Target, a TfoX/Sxy family transcriptional regulator of competence genes from Cocleimonas (possibly one domain): MSVSAEYLAYIQDLLCDVPDVSVKAFFGGKSLRSRYRVSPEGEYQEQLEEIQFAMIIDDVLYFVVDDQSRPKYETLGMTPFEYEKKTGTVKVRKFYTAPESCFEDQDVMHEWAKEALQAASRSQ

Starting nanobody: QVQLQESGGGLVQAGGSLRLSCAASGTIGSIYFMGWYRQAPGKEREFVATITRRGRTRYADSVKGRFTISRDNAKNTVYLQMNSLKPEDTAVYYCAVGVLIPGGGGRFRQYWGQGTQVTVSS

A model of the two together, with the target as the first chain:
């Protein structure tokens, strides 16, 4: 239930093209946030409040999704964050694993992170 | 599989300098960060410095300002310039690399070199 310093530095490096990324504690992991929203046209727009677009739990990166973006994740085989309760497994459908291609190419990571921020922007 | 070869260790007087090098070979392309750790006699291995592919660096407080990490991505080689060495820097220095696990969802495996001895005499 921790995020290693090496993993966090690696993810932050891959997110270098997302403006104003900050990190805060979140449910035994880390929340990744930005003070920029993404418009329907795909433009970064500065705002006063931070928007969470991702999280890291147990060295796994998850992106925020909404009803518009979730089908693409599911078609590619990404899965929601899950945790165990006494009564069974809980799926948190707001957060899906990042596609593996994101970790191989900074431009791919930026594309998916921007879309996640756009999804989060729609839900504000 | 990644193989790591350290070099540049040795004996130096306090106040002196050494430059460590570590070349990575084998299955390539997914080495995203490289770093140095050290282990002194009777102590646990401790973090010294890391550098990401784009050059983001981290340093242990005990070496900040004296050590500089750098990398050459074309050669898959990481360097540690160690200046103003102190007897407490005496340790075996280990190269480490983070390599993405295929199908691992972004997780990576950390590989270690055999280590190179650095001894700083007073």
């Amino acid at each position: 239930m921790s995020v290693s310093a090496e993993y966090l530095a690696y993810i932050q490096d891959l997110l270098c093209d997302v403006p104003d990324v900050s990190v805060k504690a979140f449910f035994g992991g880390k929340s990744l946030r930005s003070r920029y929203r993404v418009s329907p046209e795909g433009e970064y727009q500065e705002q006063l409040e931070e928007i969470q677009f991702a999280m890291i739990i147990d060295d796994v990166l998850y992106f925020v999704v909404d009803d518009q973006s979730r089908p693409k994740y599911e078609t590619l085989g990404m899965t929601p964050f899950e945790y165990e309760k006494k009564t069974g497994t809980v799926k948190v459908r707001k957060f899906y694993t990042a596609p593996e291609s994101c970790f191989e190419d900074q431009d791919v990571m930026h594309e998916w992170a921007k879309e996640a921020l756009q999804a989060a922007s729609r839900s504000q | 599989q990644v193989q790591l070869q350290e070099s540049g260790g040795g004996l130096v007087q306090a106040g002196g300098s050494l430059r460590l090098s570590c070349a990575a070979s084998g299955t390539i392309g997914s080495i995203y960060f490289m770093g140095w750790y050290r282990q002194a006699p009777g102590k646990e291995r401790e973090f010294v410095a890391t550098i990401t592919r784009r050059g983001r660096t981290r340093y242990a407080d005990s070496v900040k300002g004296r050590f500089t990490i750098s990398r050459d991505n074309a050669k898959n080689t990481v360097y540690l310039q160690m200046n103003s060495l102190k007897p407490e820097d005496t340790a075996v220095y280990y190269c480490a690399v983070g390599v993405l696990i295929p199908g691992g969802g972004g997780r990576f495996r950390q590989y270690w070199g055999q280590g190179t001895q650095v001894t700083v005499s007073s």

The site centers on the target helix carrying E6, Y7, A9, Y10 and D13, flanked by target D59 to L61 and E100 to E104. Numbering is sequential along each chain, and every substitution is in the nanobody. All structures and binding effects here are computed, not measured.

## Trial 1

Problem: What is predicted for binding after Y to I at position 32 (CDR1) and G to K at position 105 (CDR3)?

Solution: Improvement. I32 keeps the contact with target Y10 but drops L14. Where glycine only grazed the surface, K105 lies against target V60 and T97, its backbone hydrogen-bonding to E100. Both carry forward, though neither can be credited alone.

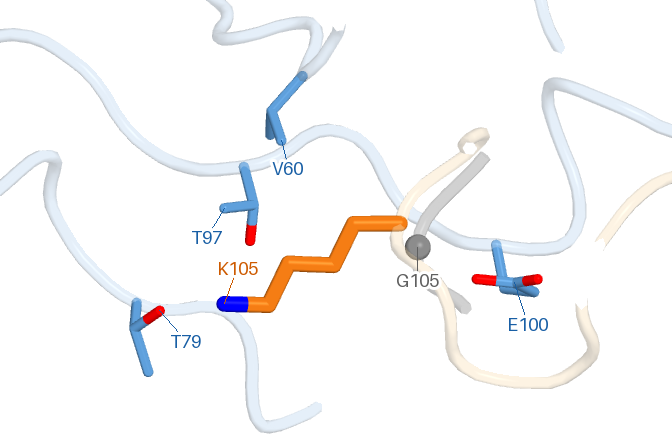
G to K at position 105 (old side chain gray, new orange), with target V60, T97 and E100 in blue. Dashes in these pictures mark polar contacts in a single prediction; the text follows the consensus of the predictions, so the two can differ.

## Trial 2

Problem: Would I regret ordering G to N at position 55 (CDR2), R to Y at position 107 and F to A at position 108 (both CDR3)?

Solution: Probably; predicted binding is far worse, with no reliable placement. G55 had no steady contact, but R107 engaged target D58 to V60 and F108 covered target Y7, so those losses may be responsible.

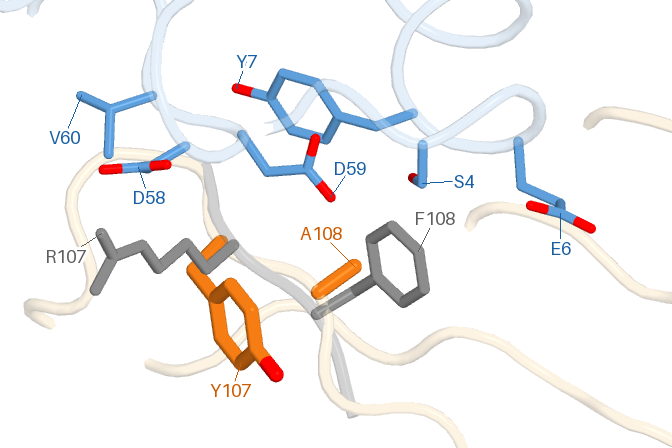
R to Y at position 107 and F to A at position 108, with target Y7, D58, D59 and V60.

## Trial 3

Problem: Does R to S at position 58 (CDR2) undermine the running best?

Solution: Yes, predicted binding weakens. Arginine rested on target A5, whereas serine only brushes A9. A small polar group may suit this alanine surface poorly.

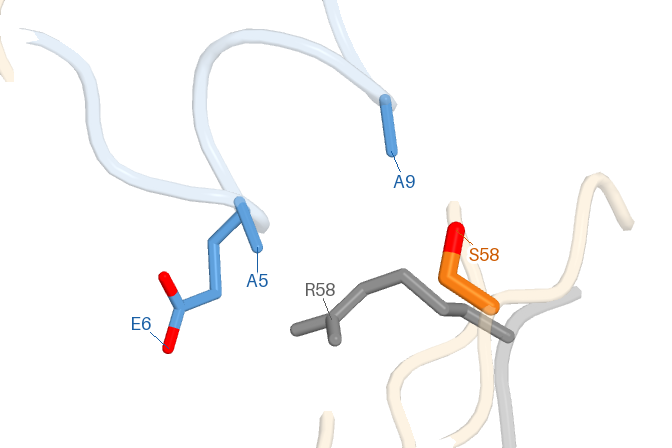
R to S at position 58, with target A5 and A9.

## Trial 4

Problem: What word describes the predicted binding effect of R to V at position 58, P to R at position 102 (CDR3) and K to G at position 105?

Solution: Improvement. V58 lightly touches target A5 and A9, while R102, like proline, grazes target E100. G105 gives up side-chain contacts but keeps the backbone bond to E100. Binder Y37, F47 and T50 close around target E6, which may explain the gain. All three substitutions stay.

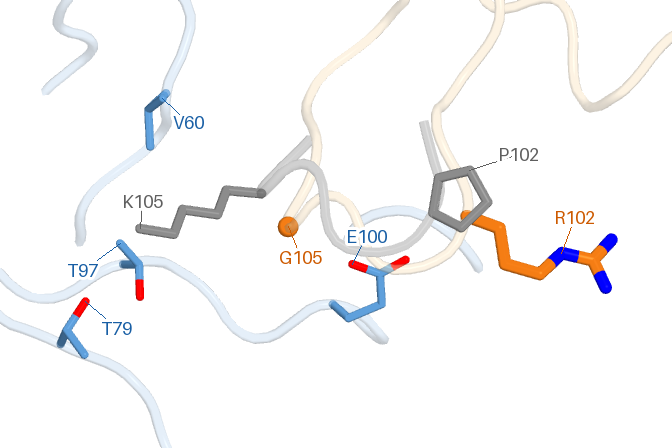
K to G at position 105 and P to R at position 102, with target V60, T97 and E100.

## Trial 5

Problem: Is S to R at position 30 (CDR1) an order I'd regret?

Solution: No, it improves predicted binding and is kept. Serine had no steady contact in the running best, whereas the long, positive arginine forms a salt bridge with target E104.

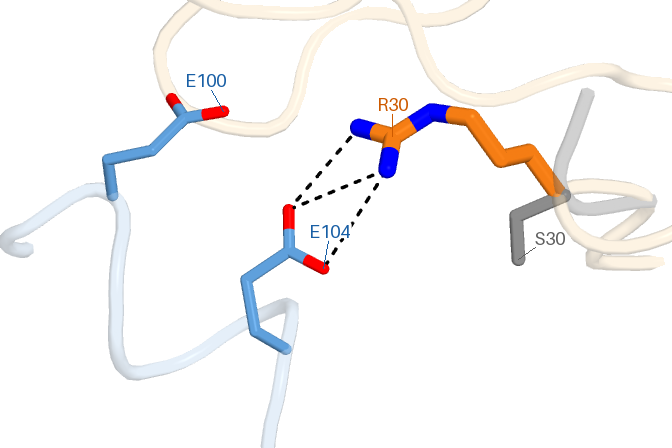
S to R at position 30, with target E100 and E104.

## Trial 6

Problem: Does F to Y at position 108 undercut the running best?

Solution: No, it is predicted to build on it, and it stays. The ring still lies against target Y7 and D59, and the added hydroxyl brings hydrogen bonds to target S4 and D59.

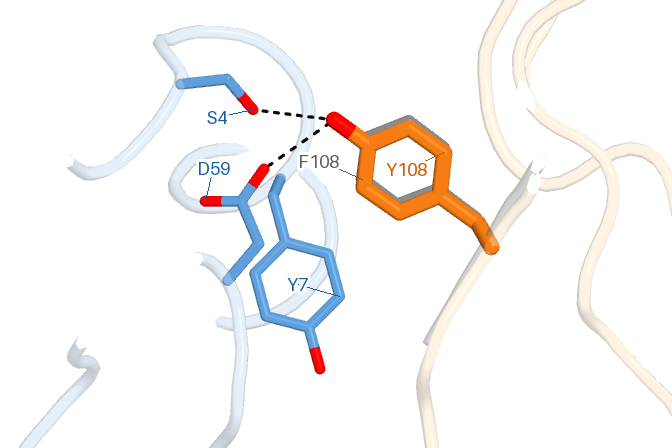
F to Y at position 108, with target S4, Y7 and D59.

## Trial 7

Problem: How does L to V at position 100 (CDR3) affect predicted binding?

Solution: Decline. Leucine reached target F103, but valine, apparently too short, only skims Y10. Binder R30 also loses its salt bridge, and binder G106 its backbone bond to target Y7.

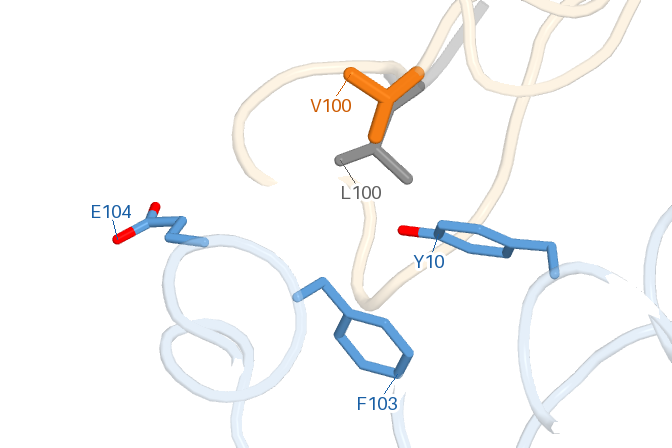
L to V at position 100, with target Y10 and F103.

## Trial 8

Problem: Would I regret ordering F to D at position 33 (CDR1) with R to V at position 102?

Solution: Probably; predicted binding falls sharply, and the complex cannot be modelled confidently. R102 only grazed target E100, whereas F33 lay against target E6. Placing a negative charge beside that glutamate is the likelier cause.

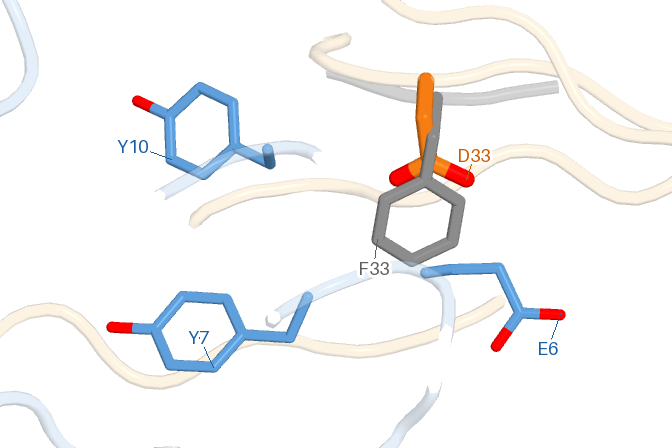
F to D at position 33, with target E6, Y7 and Y10.

## Trial 9

Problem: Do R to F at position 56 (CDR2), I to L at position 101 and Q to R at position 110 (both CDR3) undermine the running best?

Solution: No, they are predicted to build on it, and all stay. F56 covers target A9 and D13, while binder R54 takes over R56's salt bridge to D13. R110 turns a glancing contact with target E6 into a salt bridge. L101 has no steady contact. Binder G105 swaps its backbone bond to target E100 for bonds to Y7 and L61.

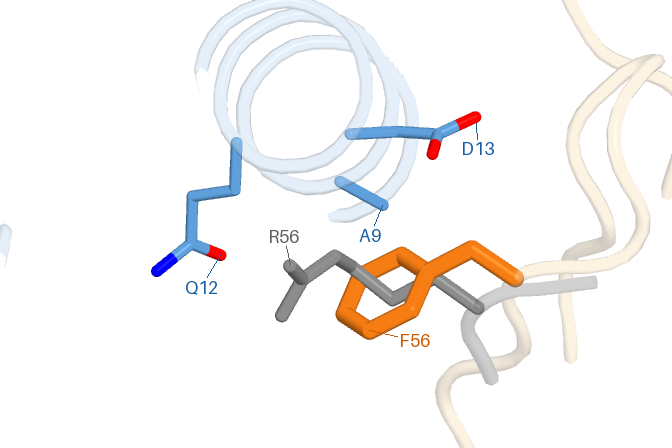
R to F at position 56, with target A9, Q12 and D13.

## Trial 10

Problem: What word sums up predicted binding after F to L at position 56, L to G at position 100 and G to A at position 106 (CDR3)?

Solution: Decline. L56 keeps target A9 but loses D13, and G100 abandons target F103. A106 contacts target Y7 and F103 but lacks glycine's backbone bond to Y7. Any of these losses could contribute.

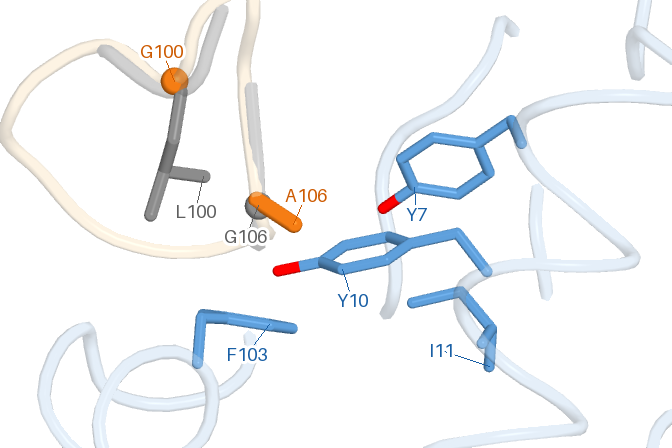
G to A at position 106 and L to G at position 100, with target Y7, Y10 and F103.

## Trial 11

Problem: Is G to W at position 105 something I'd regret ordering?

Solution: Probably; predicted binding worsens. Glycine's backbone bonded to target Y7, L61 and A98, whereas tryptophan engages E100 instead. Its bulk likely keeps the loop from lying so close.

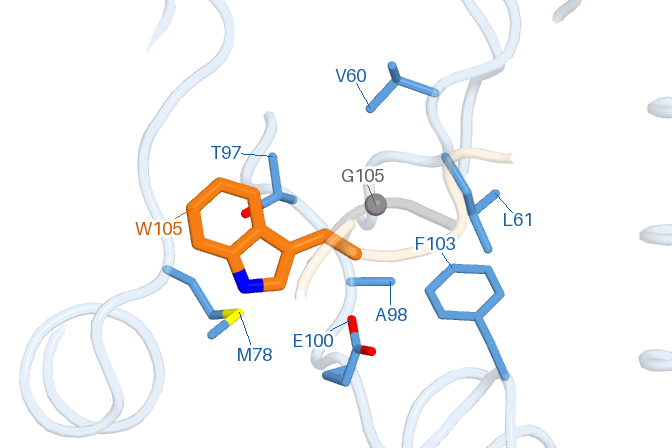
G to W at position 105, with target L61, A98 and E100.

## Trial 12

Problem: Do F to H at position 33, L to W at position 100 and R to F at position 107 undercut the running best?

Solution: Yes, severely, in the prediction. The original residues met target E6, F103 and V60, respectively. The variant has no dependable modelled position, so contacts cannot identify the cause.

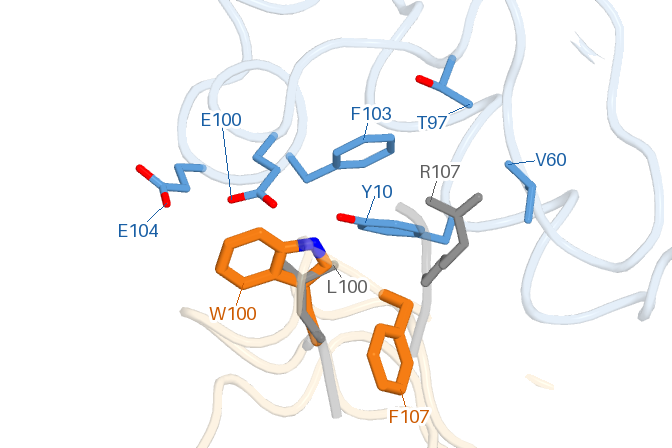
L to W at position 100 and R to F at position 107, with target V60 and F103.

## Trial 13

Problem: What is predicted for binding after F to S at position 56, V to T at position 58 and R to E at position 109 (CDR3)?

Solution: Decline. S56 trades ring contacts for a hydrogen bond to target D13, and the more polar T58 loosens against target A9. Position 109 has no steady contact either way, though glutamate may disfavor this acidic site. Binder G105 also loses its bonds to target Y7, L61 and A98, returning to E100.

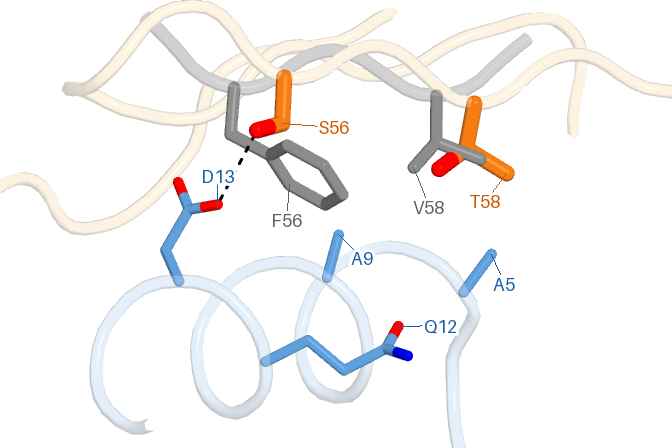
F to S at position 56 and V to T at position 58, with target A9 and D13.

## Trial 14

Problem: Would I regret ordering I to M at position 32, R to G at position 54 (CDR2) and F to S at position 56?

Solution: Not really; predicted binding is about unchanged, so the running best stands. G54 loses the salt bridge to target D13, and S56 again swaps ring contacts for a hydrogen bond there. M32 reaches target Y7 as well as Y10, perhaps compensating.

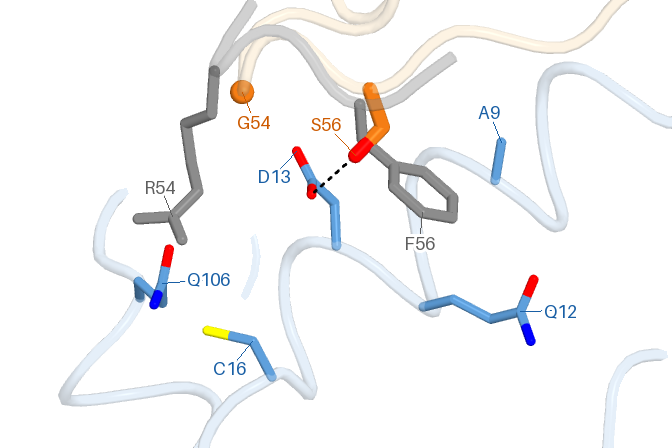
R to G at position 54 and F to S at position 56, with target A9 and D13.

## Trial 15

Problem: Do F to L at position 33, T to H at position 50 (CDR2) and F to Y at position 56 undermine the running best?

Solution: Yes, predicted binding is much weaker. L33 and H50 still meet target E6, and L33 adds Y10, but Y56 loses target A9. Binder F47 and T52 also lose nonpolar contacts with the helix, suggesting a disturbed fit.

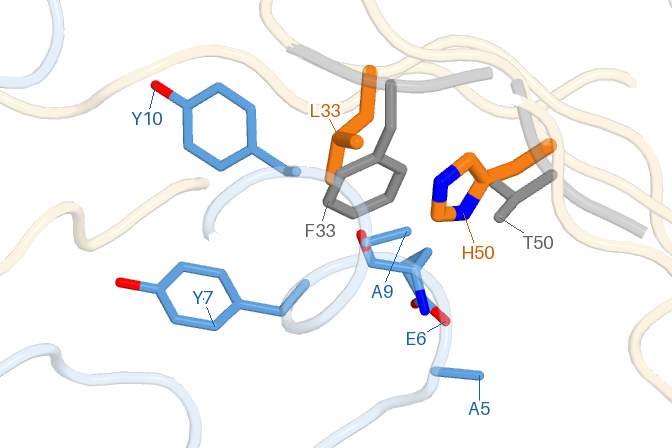
T to H at position 50 and F to L at position 33, with target E6 and Y10.

## Trial 16

Problem: What word describes predicted binding after R to F at position 54 and G to D at position 106?

Solution: Decline, and a large one. F54 touches target D13 without a salt bridge. D106 hydrogen-bonds to target Y7 and L61, but binder G105 loses its bonds to both, and binder L100 leaves target F103. Since trial 14 tolerated losing R54, crowding by aspartate seems the likelier cause.

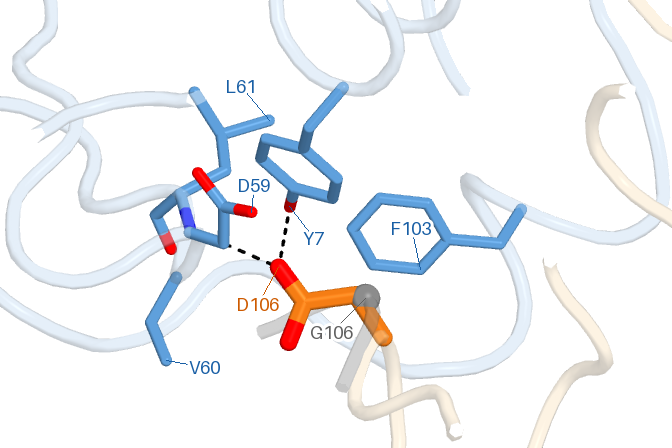
G to D at position 106, with target Y7, V60, L61 and F103.

## Trial 17

Problem: Would I regret ordering F to N at position 33 with L to V at position 100?

Solution: Probably; predicted binding is far worse. N33 replaces ring contact with a hydrogen bond to target E6's backbone, and V100 shifts from target F103 to Y10. Valine alone already hurt in trial 7, and losing the ring may deepen the damage.

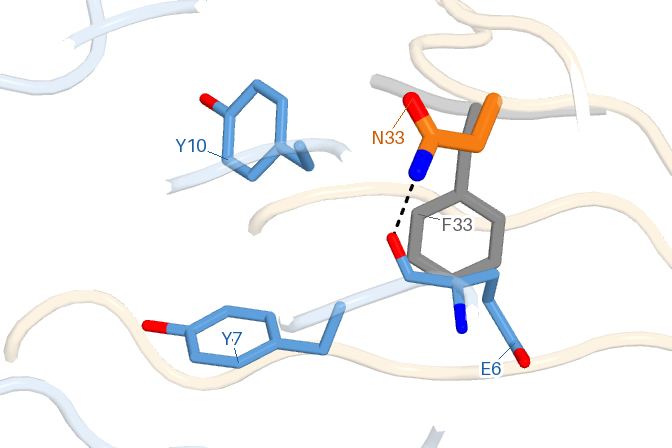
F to N at position 33, with target E6, Y7 and Y10.

## What this target wants

The best design, from trial 9, is predicted to bind far better than the start: QVQLQESGGGLVQAGGSLRLSCAASGTIGRIIFMGWYRQAPGKEREFVATITRRGFTVYADSVKGRFTISRDNAKNTVYLQMNSLKPEDTAVYYCAVGVLLRGGGGRYRRYWGQGTQVTVSS

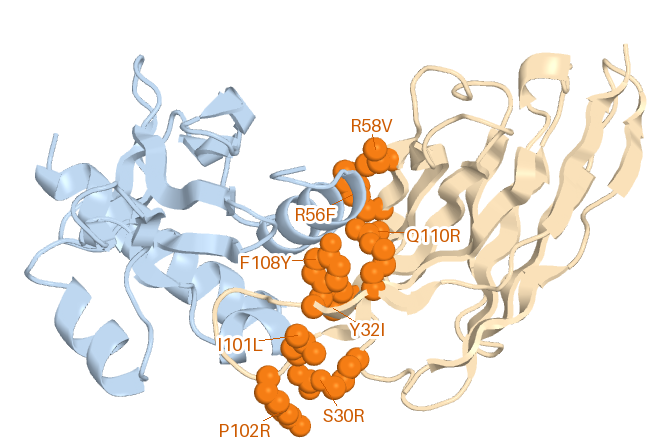
The final complex, target pale blue and binder pale orange, with side chains that differ from the start as orange spheres.

The predictions favor enclosing target E6 with binder F33, Y37, F47 and T50. Every variant replacing F33 fares far worse, although none changes it alone. They also favor leucine at position 100 against target F103, tyrosine at 108 against target Y7 and D59, and glycines at 105 and 106, which let the CDR3 backbone bond closely to the target.

Arginines suit the acidic rim: binder R110 pairs with target E6, R54 with D13, and R102 with E100 and E104. R30 helps when introduced, though its salt bridge is absent from the final model. Binder I32, T52, V58 and R107 add further contacts, while positions 54 and 56 tolerate some change.

The predictions argue against shortening position 100, putting tryptophan at 105 or serine at 58, and, less certainly, adding acidic residues near this acidic surface.